Fitting an antibody to a charged loop on a death domain-containing protein

The chemical problem at this site was a loop of alternating charge: an arginine between two aspartates, with a helix on either side. Such groups are comfortable in water, so a binder covering them had to offer replacement partners within a small space. The target was a death domain-containing protein, and the binder was an antibody Fv.

Target sequence: MIRRIDWTQLINDILNSDRDISIRFIARKVGINKSSIVRLRTCESEPKYCTGEALIKLWRRKTNQPKANPPTLMRR

Starting heavy and light chains: VH: QVQLQESGAELMKPGASVKLSCKTSGYIFTKYSIEWLKQRPGHGLEWVGEIDLKDGTIKYNEKFKGRATFTADTSSNMAYMQLSSLTTEDSAIYYCARLEKSEKRRITYWGQGTSVTVSS VL: DIVMTQSPSSLSVSAGEKVTLSCKSSQSLFHSKYKMNRLAWYQQKPGQAPKLLIYGASNRQSGVPDRFTGSGSGTDFTLTISSVQAEDLAVYYCQNDLRVPITFGAGTKLELK

Every structure and every shift in binding described here was computed, and none was measured. Numbering ran sequentially along each chain, with binder residues marked heavy or light.

In the starting model, target R19 formed salt bridges with heavy E35, heavy E50 and light D97, while target D20 paired with heavy R105 and light R38. Each mutant was made from the best design so far, the incumbent, and compared with it.

The first change was K to E at position 31 of the heavy chain, in CDR-H1, where the lysine had no lasting target contact. Predicted affinity held about level, and the change was not kept. The glutamate found no partner either, which probably explained the indifference to charge, although heavy D55 traded its hydrogen bond to target S22 for a salt bridge with target R24.

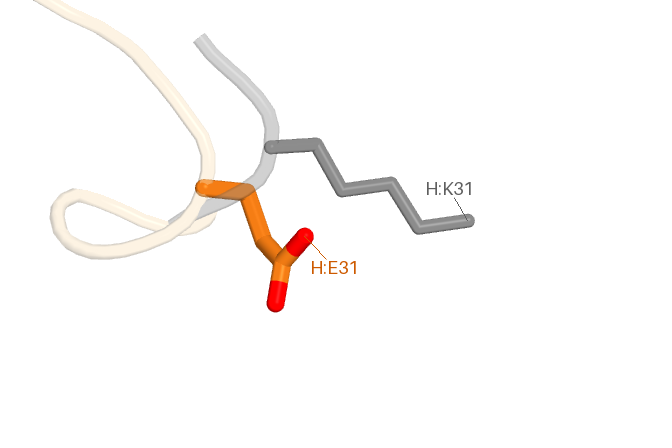
Heavy K to E at position 31, with the old side chain gray and the new one orange; target residues, blue in these close-ups, were too distant to draw. In every panel, a dashed line is a polar contact in that particular model; the description keeps to bonds found in a majority of the models.

Next came L to D at position 98 of the light chain, in CDR-L3, whose backbone hydrogen-bonded to that of target R19. The mutant matched the incumbent in silico and was set aside. The bond survived, presumably because it needed no particular side chain. Light R38 gained a salt bridge with target D18, to no evident benefit.

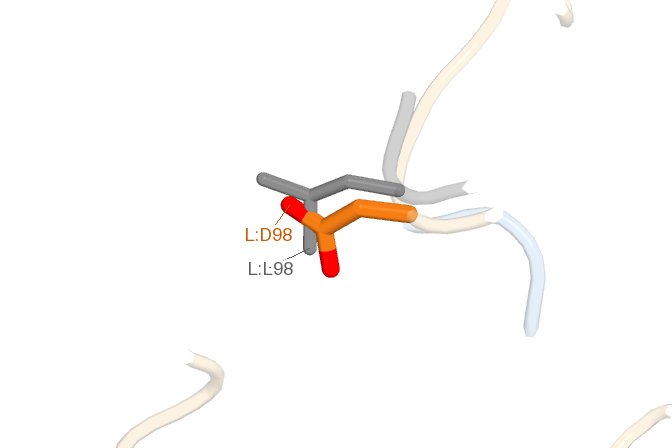
Light L to D at position 98, with no target residue near enough to draw.

In CDR-H2, I to E at position 58 of the heavy chain altered a residue whose backbone hydrogen-bonded to target R41. Predicted binding was essentially unchanged, and the incumbent stayed. The glutamate kept that bond but formed no salt bridge with the arginine, suggesting that the main chain did the work here.

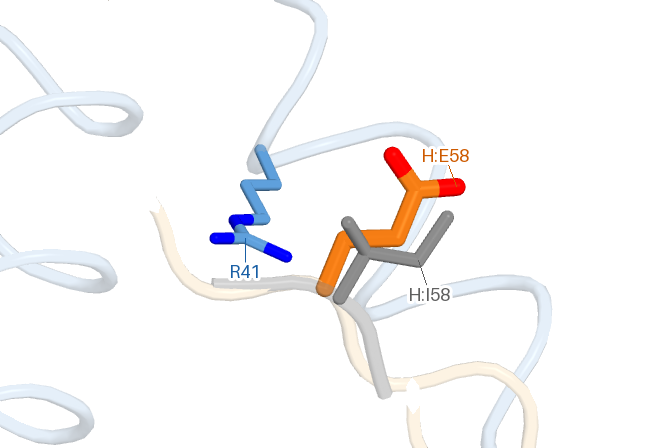
Heavy I to E at position 58, with target R41.

The same loop then received D to I at position 55. This heavy-chain aspartate hydrogen-bonded to target S22 and the backbone of target R24, and also rested against that arginine. Predicted affinity fell, and the change was dropped. No reliable model of the complex emerged, but isoleucine's inability to make side-chain hydrogen bonds offered a plausible cause.

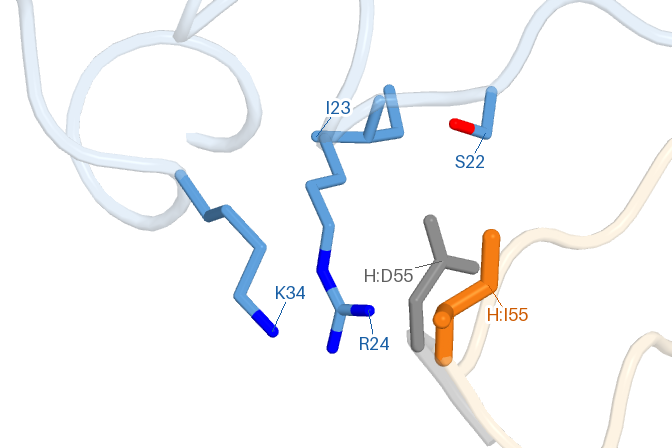
Heavy D to I at position 55, with target S22, I23, R24 and K34.

Another mutant carried V to I at position 100 of the light chain, in CDR-L3. The valine lay against target N16, and their backbones shared a hydrogen bond. This mutant underperformed in silico and was discarded. Its placement was too uncertain to assign contacts, though the extra carbon may have crowded the target helix.

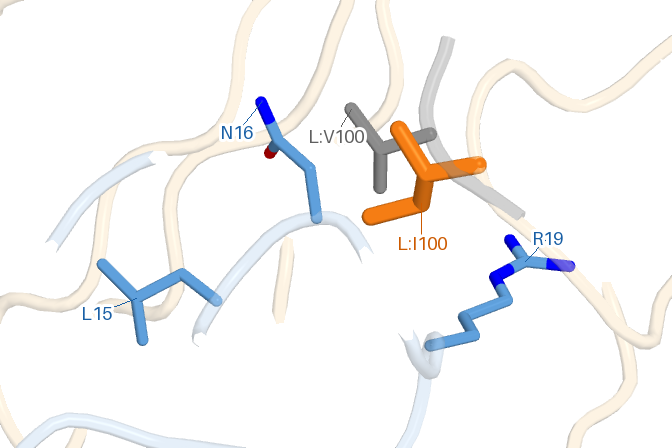
Light V to I at position 100, with target L15, N16 and R19.

With D to Q at position 55, the heavy chain again gave up the aspartate that met target S22 and R24. The mutant was predicted to bind more weakly, so the aspartate remained. The new contacts could not be established. Since glutamine can hydrogen-bond, polarity alone seemed insufficient, and both replacements pointed toward a need for aspartate's compact shape, its charge, or both.

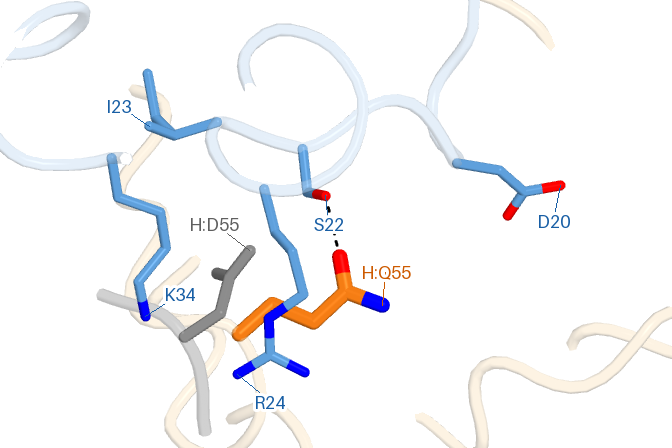
Heavy D to Q at position 55, with target D20, S22, I23, R24 and K34.

The valine beside target N16 was also revisited, with V to L at position 100 of the light chain. Predicted affinity fell, and the incumbent stood. There was no trustworthy structure to inspect, but leucine and isoleucine are both larger than valine and branch differently, so size was the likelier shared problem.

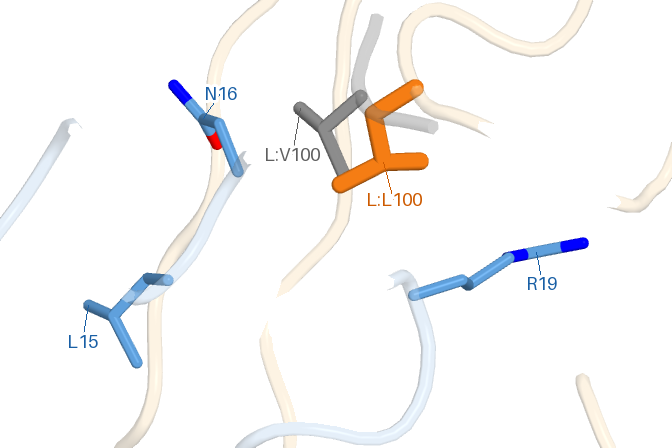
Light V to L at position 100, with target L15, N16 and R19.

Then came K to I at position 59 of the heavy chain. This CDR-H2 lysine leaned on target L15 and hydrogen-bonded to the target backbone at L15, D18, R19 and I21. The mutant performed about as well as the incumbent in silico and was not adopted. Isoleucine only grazed target L15, N16 and R41, and the bonds from heavy D55 to target S22 and light V100 to target N16 disappeared. New contacts may have compensated: heavy D55 reached the backbone of target I23, and light Y34 settled against target D20.

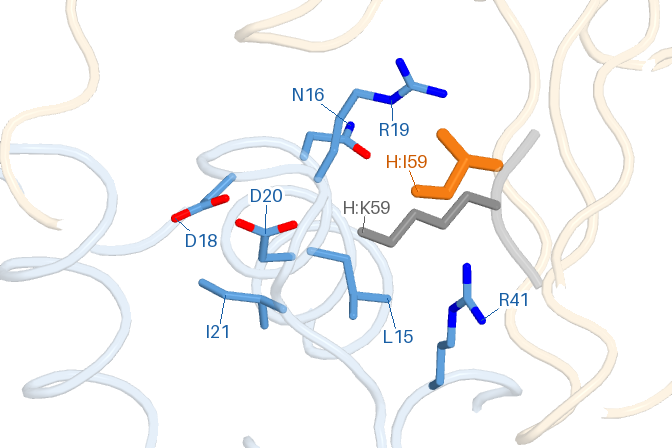
Heavy K to I at position 59, with target L15, N16, D18, R19, D20, I21 and R41.

Nearby, T to Q at position 57 of the heavy chain replaced a threonine that nestled against target L15, S22 and I23 and hydrogen-bonded to the I23 backbone. Weaker binding was predicted, and the threonine was retained. The complex could not be modelled with confidence, but a longer, more flexible side chain may have fitted this close approach poorly.

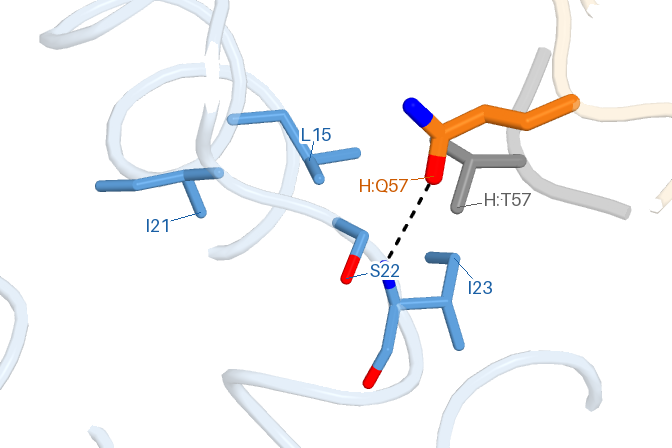
Heavy T to Q at position 57, with target L15, I21, S22 and I23.

In CDR-L1, the change was Y to K at position 34 of the light chain, where the tyrosine just brushed target D20. Predicted affinity rose, and this mutant became the incumbent. The lysine also made only glancing contact with that aspartate. Attraction between opposite charges, which acts beyond touching distance, was a reasonable explanation.

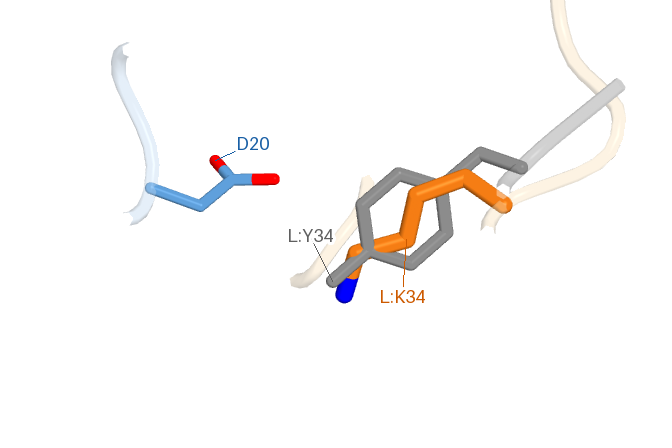
Light Y to K at position 34, with target D20.

On that background came E to D at position 100 of the heavy chain, a CDR-H3 residue without persistent target contact. The mutant outperformed the incumbent in silico and took its place. The aspartate made no stable contact either, so the contacts did not explain the gain.

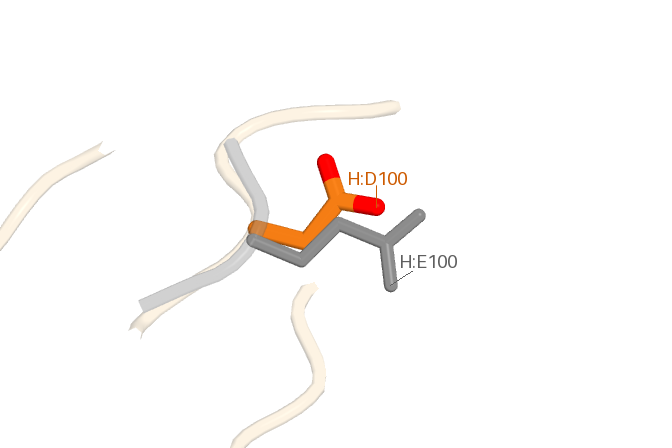
Heavy E to D at position 100, with no target residue near enough to draw.

The following mutant had R to K at position 38 of the light chain, where the CDR-L1 arginine formed a salt bridge with target D20. It was predicted to bind more tightly and was carried forward. Lysine preserved the bridge while other contacts shifted. Heavy E50 gained packing against target R19, as did heavy T57 against target L15, and heavy D55 bonded to the backbone of target I23. Heavy L99 let go of target R19, and heavy R105 of target D20. The slimmer cation may have allowed the interface to settle differently.

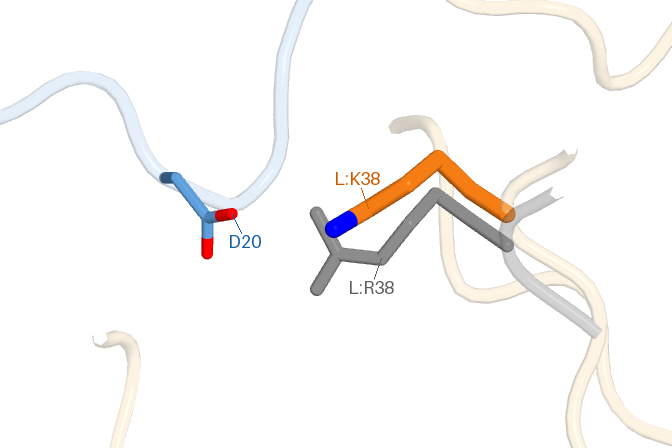
Light R to K at position 38, with target D20.

In CDR-H3, R to Y at position 106 of the heavy chain replaced an arginine that by now formed a salt bridge with target D20, close to the like charge of target R19. Predicted affinity fell sharply, and the change was rejected. The tyrosine had no sustained contact, and heavy K101 lost its hold on both target residues, although heavy R105 moved in. The arginine's bridge apparently outweighed any repulsion.

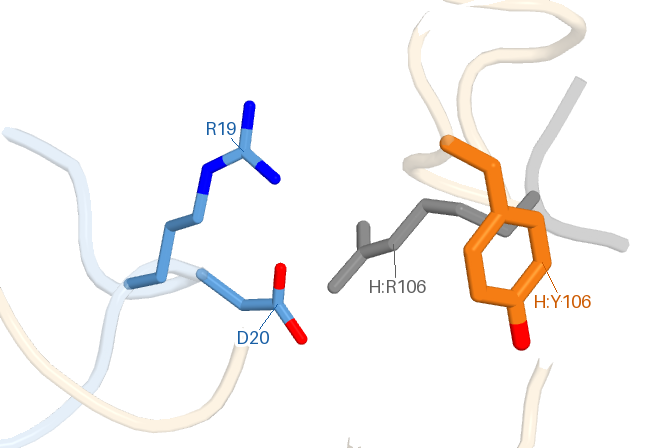
Heavy R to Y at position 106, with target R19 and D20.

In CDR-H2, E to R at position 50 of the heavy chain changed a glutamate that lay against target R19 in a salt bridge. The mutant underperformed by a wide margin in silico and was not kept. The new arginine hydrogen-bonded to the backbone of target R19 but put positive charge beside it. Heavy E35 lost its bridge too, and heavy R105 took over from heavy K101 at the loop. Disruption of the acidic surroundings of target R19 was the probable cause.

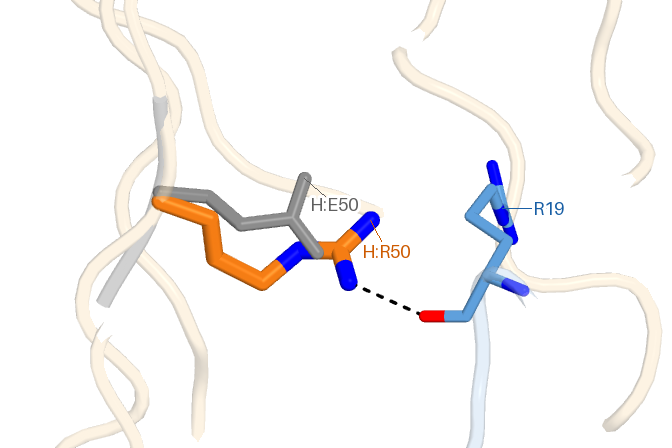
Heavy E to R at position 50, with target R19.

Another change was K to H at position 101 of the heavy chain. This CDR-H3 lysine lay along target R19 and D20 and hydrogen-bonded to the R19 backbone. The mutant was predicted to bind far more weakly, leaving the incumbent in place. Histidine held no steady contact, and heavy E50, D55 and T57 each lost contacts, even as heavy R105 returned to target D20. Being shorter and mostly neutral, histidine likely lacked the necessary reach and charge.

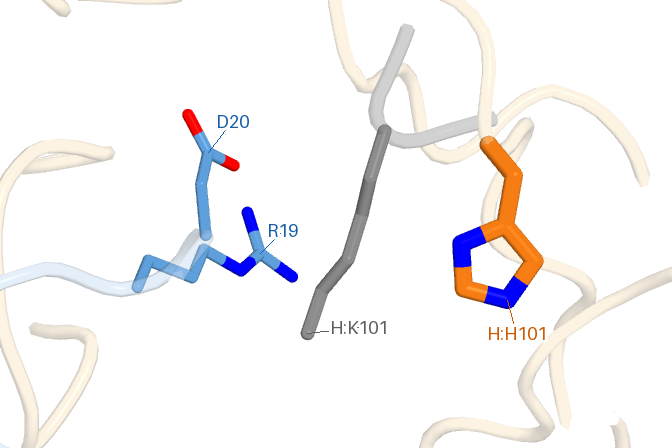
Heavy K to H at position 101, with target R19 and D20.

The best design overall combined Y to K at position 34 and R to K at position 38 of the light chain with E to D at position 100 of the heavy chain. It was predicted to bind far more tightly than the starting design. In its interface, modelled with moderate confidence, light K34 also formed a salt bridge with target D20.

Final heavy and light chains: VH: QVQLQESGAELMKPGASVKLSCKTSGYIFTKYSIEWLKQRPGHGLEWVGEIDLKDGTIKYNEKFKGRATFTADTSSNMAYMQLSSLTTEDSAIYYCARLDKSEKRRITYWGQGTSVTVSS VL: DIVMTQSPSSLSVSAGEKVTLSCKSSQSLFHSKKKMNKLAWYQQKPGQAPKLLIYGASNRQSGVPDRFTGSGSGTDFTLTISSVQAEDLAVYYCQNDLRVPITFGAGTKLELK

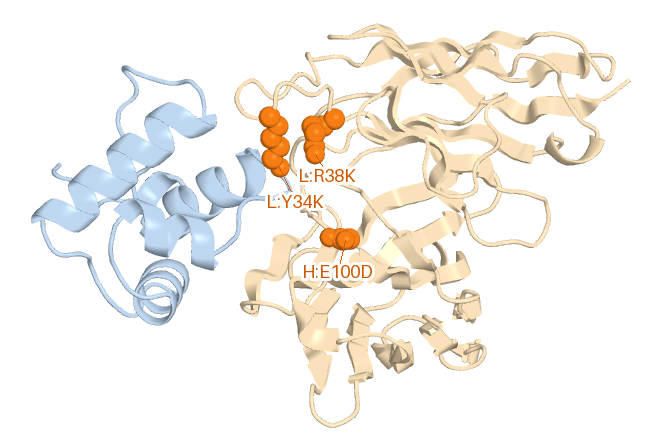
The final complex, with the target pale blue, the binder pale orange and the side chains that differed from the start as orange spheres.

What the predictions favored was a separate set of partners for the loop's opposing charges. Acids at heavy 35, heavy 50 and light 97 surrounded target R19, although only heavy 50 was varied. Target D20 was met by lysines at light 34 and 38 and arginine at heavy 106, with lysine at heavy 101 spanning both target residues. Aspartate was preferred to glutamate at heavy 100, for reasons that remained unclear.

Along the flanking helices, the predictions favored compact side chains: aspartate at heavy 55, threonine at heavy 57 and valine at light 100. Acids added at heavy 31, heavy 58 or light 98 brought no advantage. The changes to avoid were larger side chains at those close-fitting flanks, neutral rings in place of heavy K101 or R106, and a positive charge among the acids holding target R19.